The target is a TCTP domain-containing protein from Euthyneura.

Target sequence: MKIYRCCETGDEMFTDTYPLELVGGLFRIKGRYVCRSEKFDDSKIGANASAEEQQDEGADESSYSGIDVVLDNRLQKTGFSSKKDFMSYFKDLLKKIEAYKKEKNPDFDVTAWRTEIQNTFKTVLASFDQYEFYTGESCNPDGTIAMVKWETPAGETDDIPYVYFFADSVREEKV

Starting minibinder: NRLYFYRNNREFRREVEREFYAYMSRVLRALRKAGASAEDMRIFFKILQREVRRALRRIFRAAQ

The predicted pose of the binder on its target:
Amino acid sequence: MKIYRCCETGDEMFTDTYPLELVGGLFRIKGRYVCRSEKFDDSKIGANASAEEQQDEGADESSYSGIDVVLDNRLQKTGFSSKKDFMSYFKDLLKKIEAYKKEKNPDFDVTAWRTEIQNTFKTVLASFDQYEFYTGESCNPDGTIAMVKWETPAGETDDIPYVYFFADSVREEKV
Amino acid sequence: NRLYFYRNNREFRREVEREFYAYMSRVLRALRKAGASAEDMRIFFKILQREVRRALRRIFRAAQ
């Protein structure tokens, strides 16, 4: 099994146990929206911070729902107030990724890499309003994010929560 | 159209959540500019996240 950790924070973002694909400069996971049961516990009543908030105050067994990779890796819902704020975040993230890459390979071709990752960023920014954003379990503002985009594949009726990560922002860890 | 919103519950949730988390992000950015350390920012994130989640829970219950 491989764990993919944020290069900056070490947070576990996802694993290779999901349907994982590399699409340009993005890792893409075909997520599944799941509902899970959690029995009511008189001594502890708390919402899973990675789960969606429920509409119901049902008296039945507690249940929660969310995207499998978000729940399993305890990713934390966050947001950006504007495209400008997202661009500012990304510029800071790029500096951290570049530092990591140079540490691993002093001969790293920064110019070519910058062009590639900026092109990848443009594709994400073009769909900014369609993404839902999550930070890692540590809630560290310097860390990478998961970007969720609900899509309906051609010929299908169900929305699929595709979960995207900047491929260069994560590192593999074999376990 | 209220009936349309009920039938498109995820779109309603997404729009409301988007606004709350965008606001949370603005507050966090202001705290960082005011000199909050990275460790303090993690604490502030969890505090604000808890309040946002409480507000969302109330709104979604009232909307149903």

Every structure and effect described here comes from computational prediction rather than measurement.

## Design 1

Phe45His was predicted to weaken binding relative to the starting design, the first reference. In binder helix 2, Phe45 had rested against target Gln76, Thr78, Thr135 and Cys139. Histidine kept Thr78 and Cys139 and hydrogen-bonded to the target's Lys77 backbone, but the pose shifted. This patch probably prefers a larger, less polar ring.

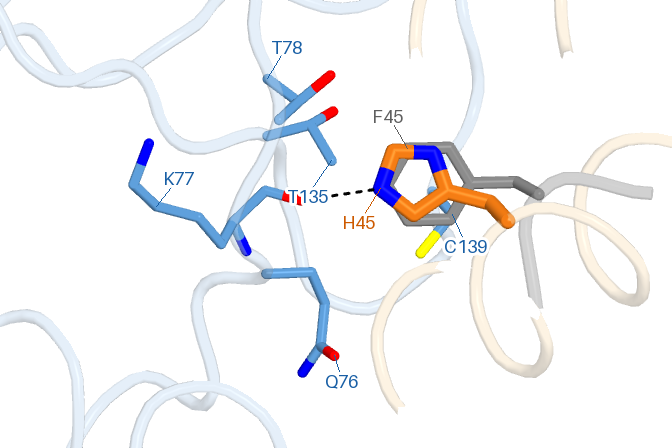
Phe45His near target Gln76, Thr78 and Cys139, with the old side chain gray, the new one orange and target residues blue. Throughout, dashed lines are the polar contacts of just the one model drawn; some don't hold up in repeat predictions, and the text doesn't count them.

## Design 2

Arg13Lys, in helix 1, was predicted to be neutral. Arginine had hydrogen-bonded to the backbone of target Glu53, whereas lysine found no lasting partner. That bond seemed dispensable, at least with the positive charge retained.

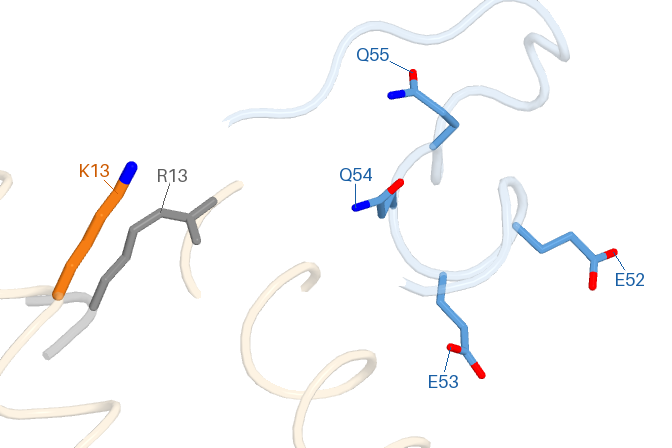
Arg13Lys beside target Glu53 and Gln55.

## Design 3

Arg53Glu gave a poorer predicted binder. The helix 2 arginine had engaged the target's Asn48 backbone and Ala49 and formed a salt bridge with its Glu53. Glutamate did none of this, and binder Arg57 also lost its bridge to target Glu53. An acid was likely unwelcome beside this acidic loop.

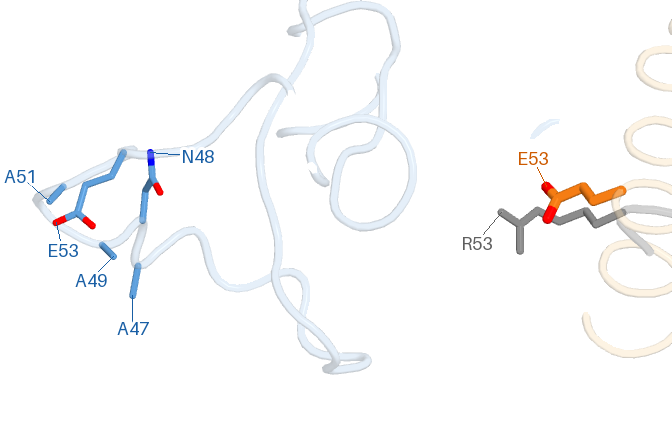
Arg53Glu near target Asn48, Ala49 and Glu53.

## Design 4

With Arg10Tyr, predicted affinity fell sharply. In helix 1, Arg10 had lain against target Trp150; tyrosine made no stable contact, and the binder moved. The indole ring may favor a flexible cation, which can stack against its face.

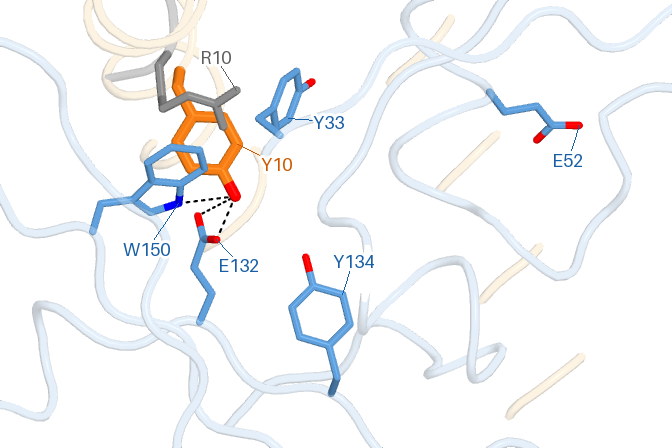
Arg10Tyr near target Glu132 and Trp150.

## Design 5

Arg13Met was predicted to be strongly deleterious. The hydrogen bond to the target's Glu53 backbone disappeared and the pose shifted. Lysine had given up the same bond harmlessly, so the likelier cause was loss of positive charge near an acidic stretch of the target.

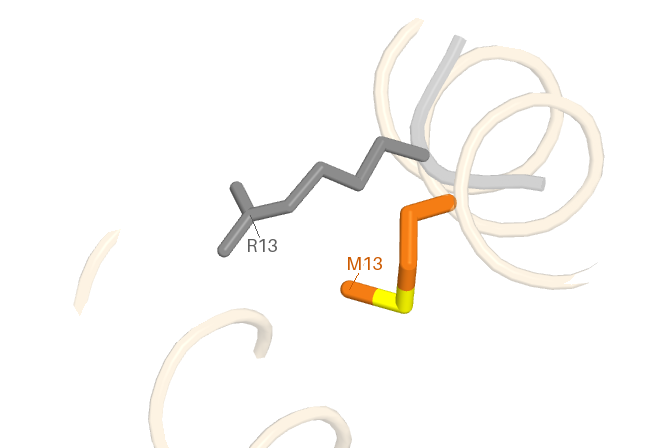
Arg13Met, with the old binder superposed on the new pose and no target residue near enough to draw.

## Design 6

The modelled interface deteriorated markedly with Lys46Phe. This helix 2 lysine had touched target Cys139, and phenylalanine reached Ala49 as well. However, binder Glu17 lost its salt bridge to target Lys77, and binder Arg53 lost its hold on the target's Asn48 backbone. Added bulk or lost charge may have unsettled these interactions.

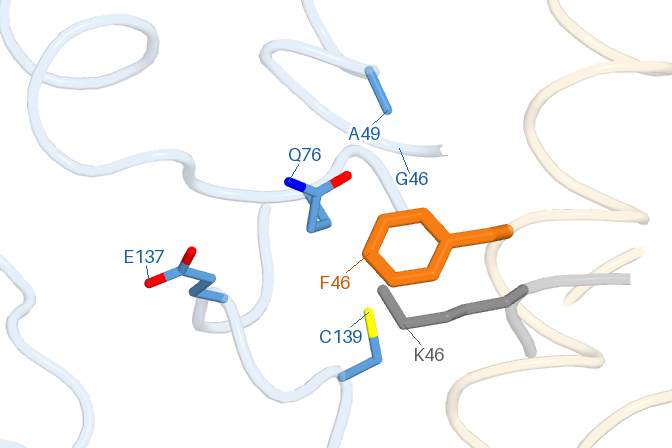
Lys46Phe near target Ala49 and Cys139.

## Design 7

Ser25Phe produced a better predicted binder and became the reference. The helix 1 serine had offered only a hydrogen bond to the backbone of target Gly79. Phenylalanine nestled among target Thr78, Phe80, Tyr89 and Pro141, apparently filling a hydrophobic pocket that serine left vacant. Binder Arg26 also took over from Arg29 in pairing with target Asp85.

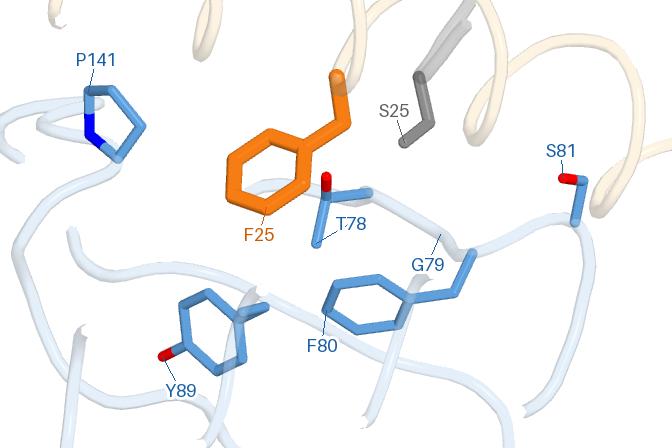
Ser25Phe among target Thr78, Phe80, Tyr89 and Pro141.

## Design 8

Asn9Leu was predicted to weaken binding relative to the new reference. In helix 1, Asn9 had only grazed target Gln55, and leucine had no consistent partner. Binder Arg10 came away from target Trp150, among other losses, but the contacts at position 9 did not explain why.

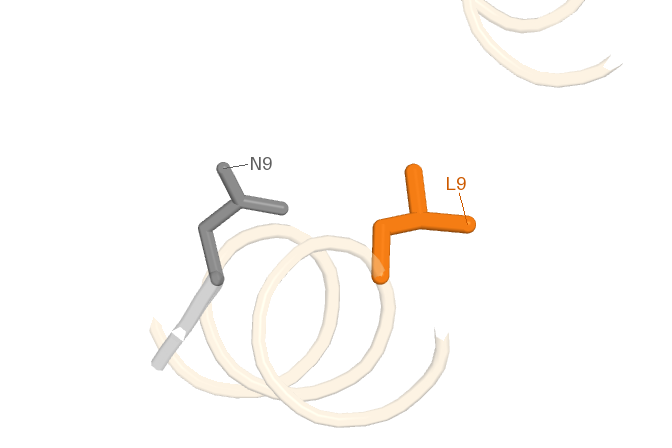
Asn9Leu, with the old binder overlaid on the new pose and no target residue within drawing range.

## Design 9

Predicted affinity fell steeply with Phe25Ile. Isoleucine touched only target Gly79, giving up the ring's contacts with Thr78, Phe80, Tyr89 and Pro141. Hydrophobicity alone appeared insufficient, presumably because the short, branched side chain could not reach into the pocket.

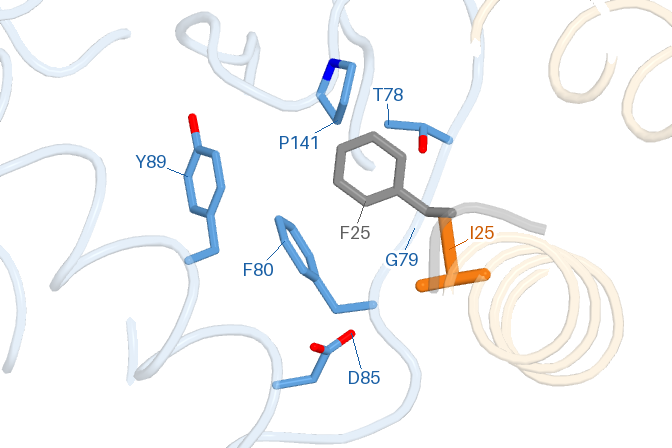
Phe25Ile near target Gly79, Phe80 and Tyr89.

## Design 10

Phe25Glu also made a much poorer predicted binder. Glutamate touched target Gly79 and Phe80 but not Tyr89 or Pro141, and its charge sat close to target Asp85. The pose shifted, plausibly through repulsion added to the loss of aromatic packing.

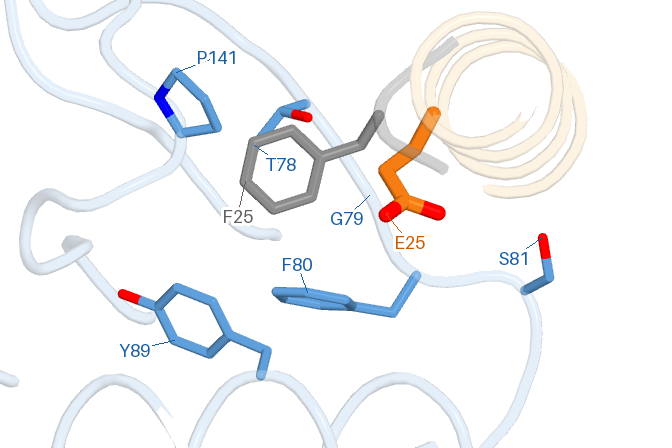
Phe25Glu near target Gly79, Phe80 and Tyr89.

## Design 11

Met24Gln + Arg32Leu, both in helix 1, left predicted affinity essentially unchanged and were not kept. Methionine had skimmed target Lys77 and Thr78, while glutamine hydrogen-bonded to the Lys77 backbone. Leucine preserved arginine's packing against target Pro141 and Asp142 but lost the salt bridge to Asp142. Either both changes mattered little or they offset each other.

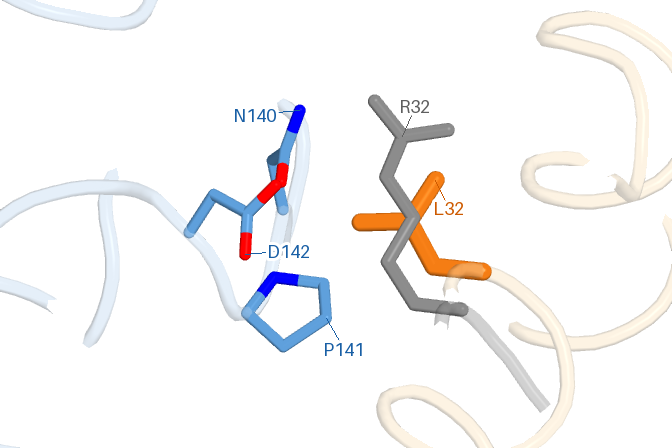
Arg32Leu beside target Pro141 and Asp142.

## Design 12

Arg10Phe + Phe25Ile was predicted to be highly deleterious. The original residues had contacted target Trp150 and the Phe80 pocket, respectively, but this design could not be placed reliably, so its contacts were uncertain. Phe25Ile had been very damaging alone, leaving the share of Arg10Phe unknown.

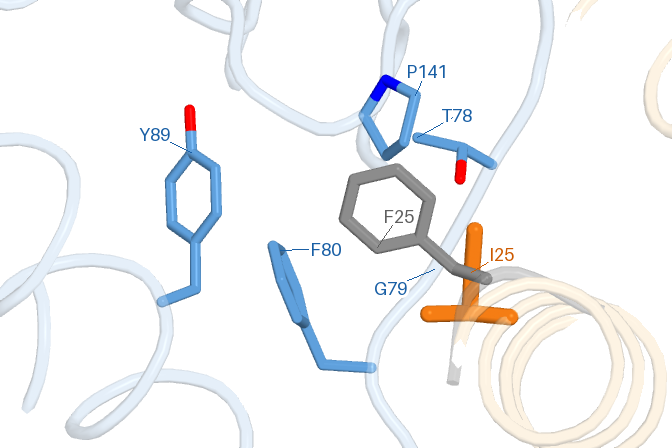
The Phe25Ile change of this pair, near target Phe80, Tyr89 and Pro141.

## Design 13

Phe45His, now alongside Phe25, was again predicted to weaken binding. Histidine retained target Gln76 and Cys139 but lost Thr135, and binder Arg10 parted from target Trp150. The result in both backgrounds supported a preference for the nonpolar ring.

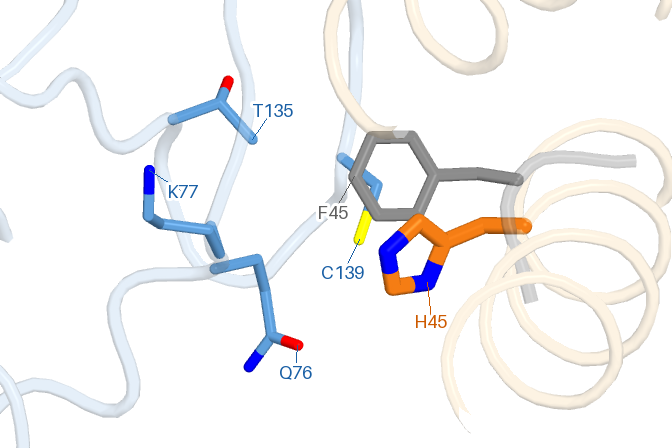
Phe45His near target Gln76, Thr135 and Cys139.

## Design 14

With Arg18Met + Met24Gln, the modelled interface deteriorated severely. In helix 1, Arg18 had touched target Phe80 and formed a salt bridge with Asp129. Methionine traded that bridge for packing against target Gly79 and Phe133, while binder Gln24 only brushed target Lys77. Since Met24Gln had appeared in a neutral pair, the lost bridge was the likelier cause, though neither change was tested alone.

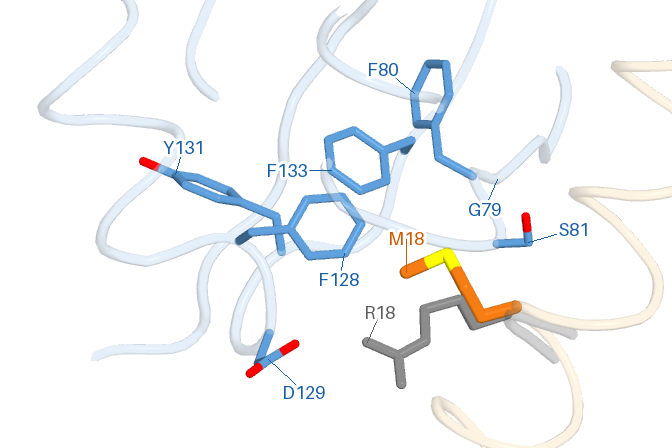
Arg18Met near target Phe80, Asp129 and Phe133.

## Design 15

Ala22Gly + Met24Leu was predicted to strengthen binding, and this design became the reference. In helix 1, Ala22 had sat against target Phe80 and Ser81, which glycine only skimmed; Leu24, like methionine, stayed marginal near target Thr78. Elsewhere, binder Arg7 and Arg29 gained hydrogen bonds to target Thr152 and Ser88, although binder Glu17 lost its bridge to target Lys77. Removing a methyl group may have let the helix settle differently, but the local contacts did not explain the gain, and neither change could be credited alone.

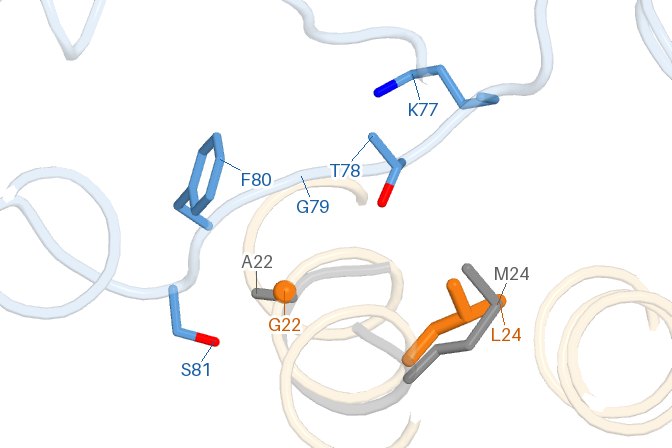
Ala22Gly + Met24Leu near target Thr78, Phe80 and Ser81.

## Design 16

Glu19Gln was predicted to be neutral and was not adopted. The helix 1 glutamate had hardly reached target Ser81, whereas glutamine packed against it and hydrogen-bonded to its backbone. Binder Arg7 lost its bond to target Thr152, perhaps cancelling any benefit.

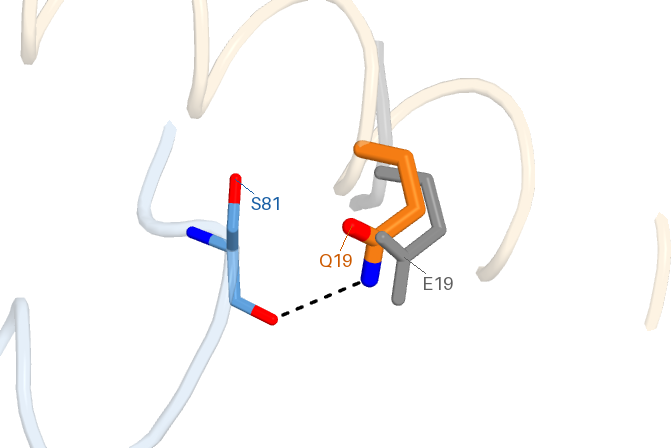
Glu19Gln beside target Ser81.

## What the predictions favor

The best overall was design 15, carrying Ala22Gly + Met24Leu + Ser25Phe. It was a far better predicted binder than the start, with a confidently modelled interface.

Final sequence: NRLYFYRNNREFRREVEREFYGYLFRVLRALRKAGASAEDMRIFFKILQREVRRALRRIFRAAQ

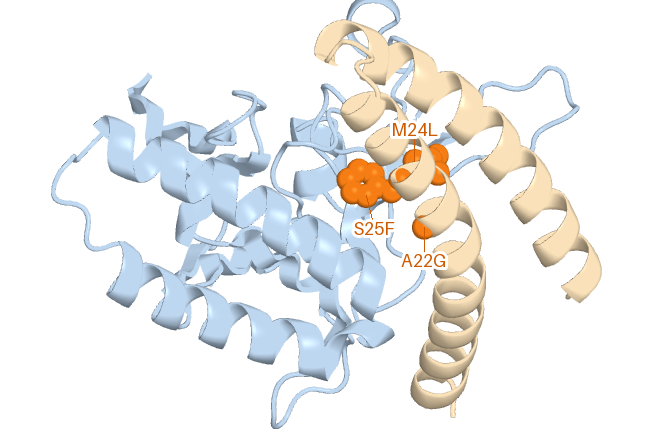
The final complex, with the target pale blue, the binder pale orange and side chains that differ from the start as orange spheres.

The predictions favor two phenylalanines on the binder: Phe25 in the pocket formed by target Thr78, Phe80, Tyr89 and Pro141, and Phe45 against target Gln76 and Cys139. Gly22 and Leu24 are favored as a pair.

Around these, they favor positive side chains facing a largely acidic surface: binder Arg10 at target Trp150 and Asp159, binder Arg53 at the target's Glu53 loop, arginine or lysine at binder position 13, and probably binder Arg18 at target Asp129. In the final model, binder Arg14, Arg26, Arg29, Lys33 and Arg57 also paired with target acids, though none was varied.

On the binder, the predictions argue against acids at 25 or 53, serine or isoleucine at 25, histidine at 45, and leucine at 9. They also disfavor trading positive charge for an aromatic ring at 10 or 46, or for methionine at 13.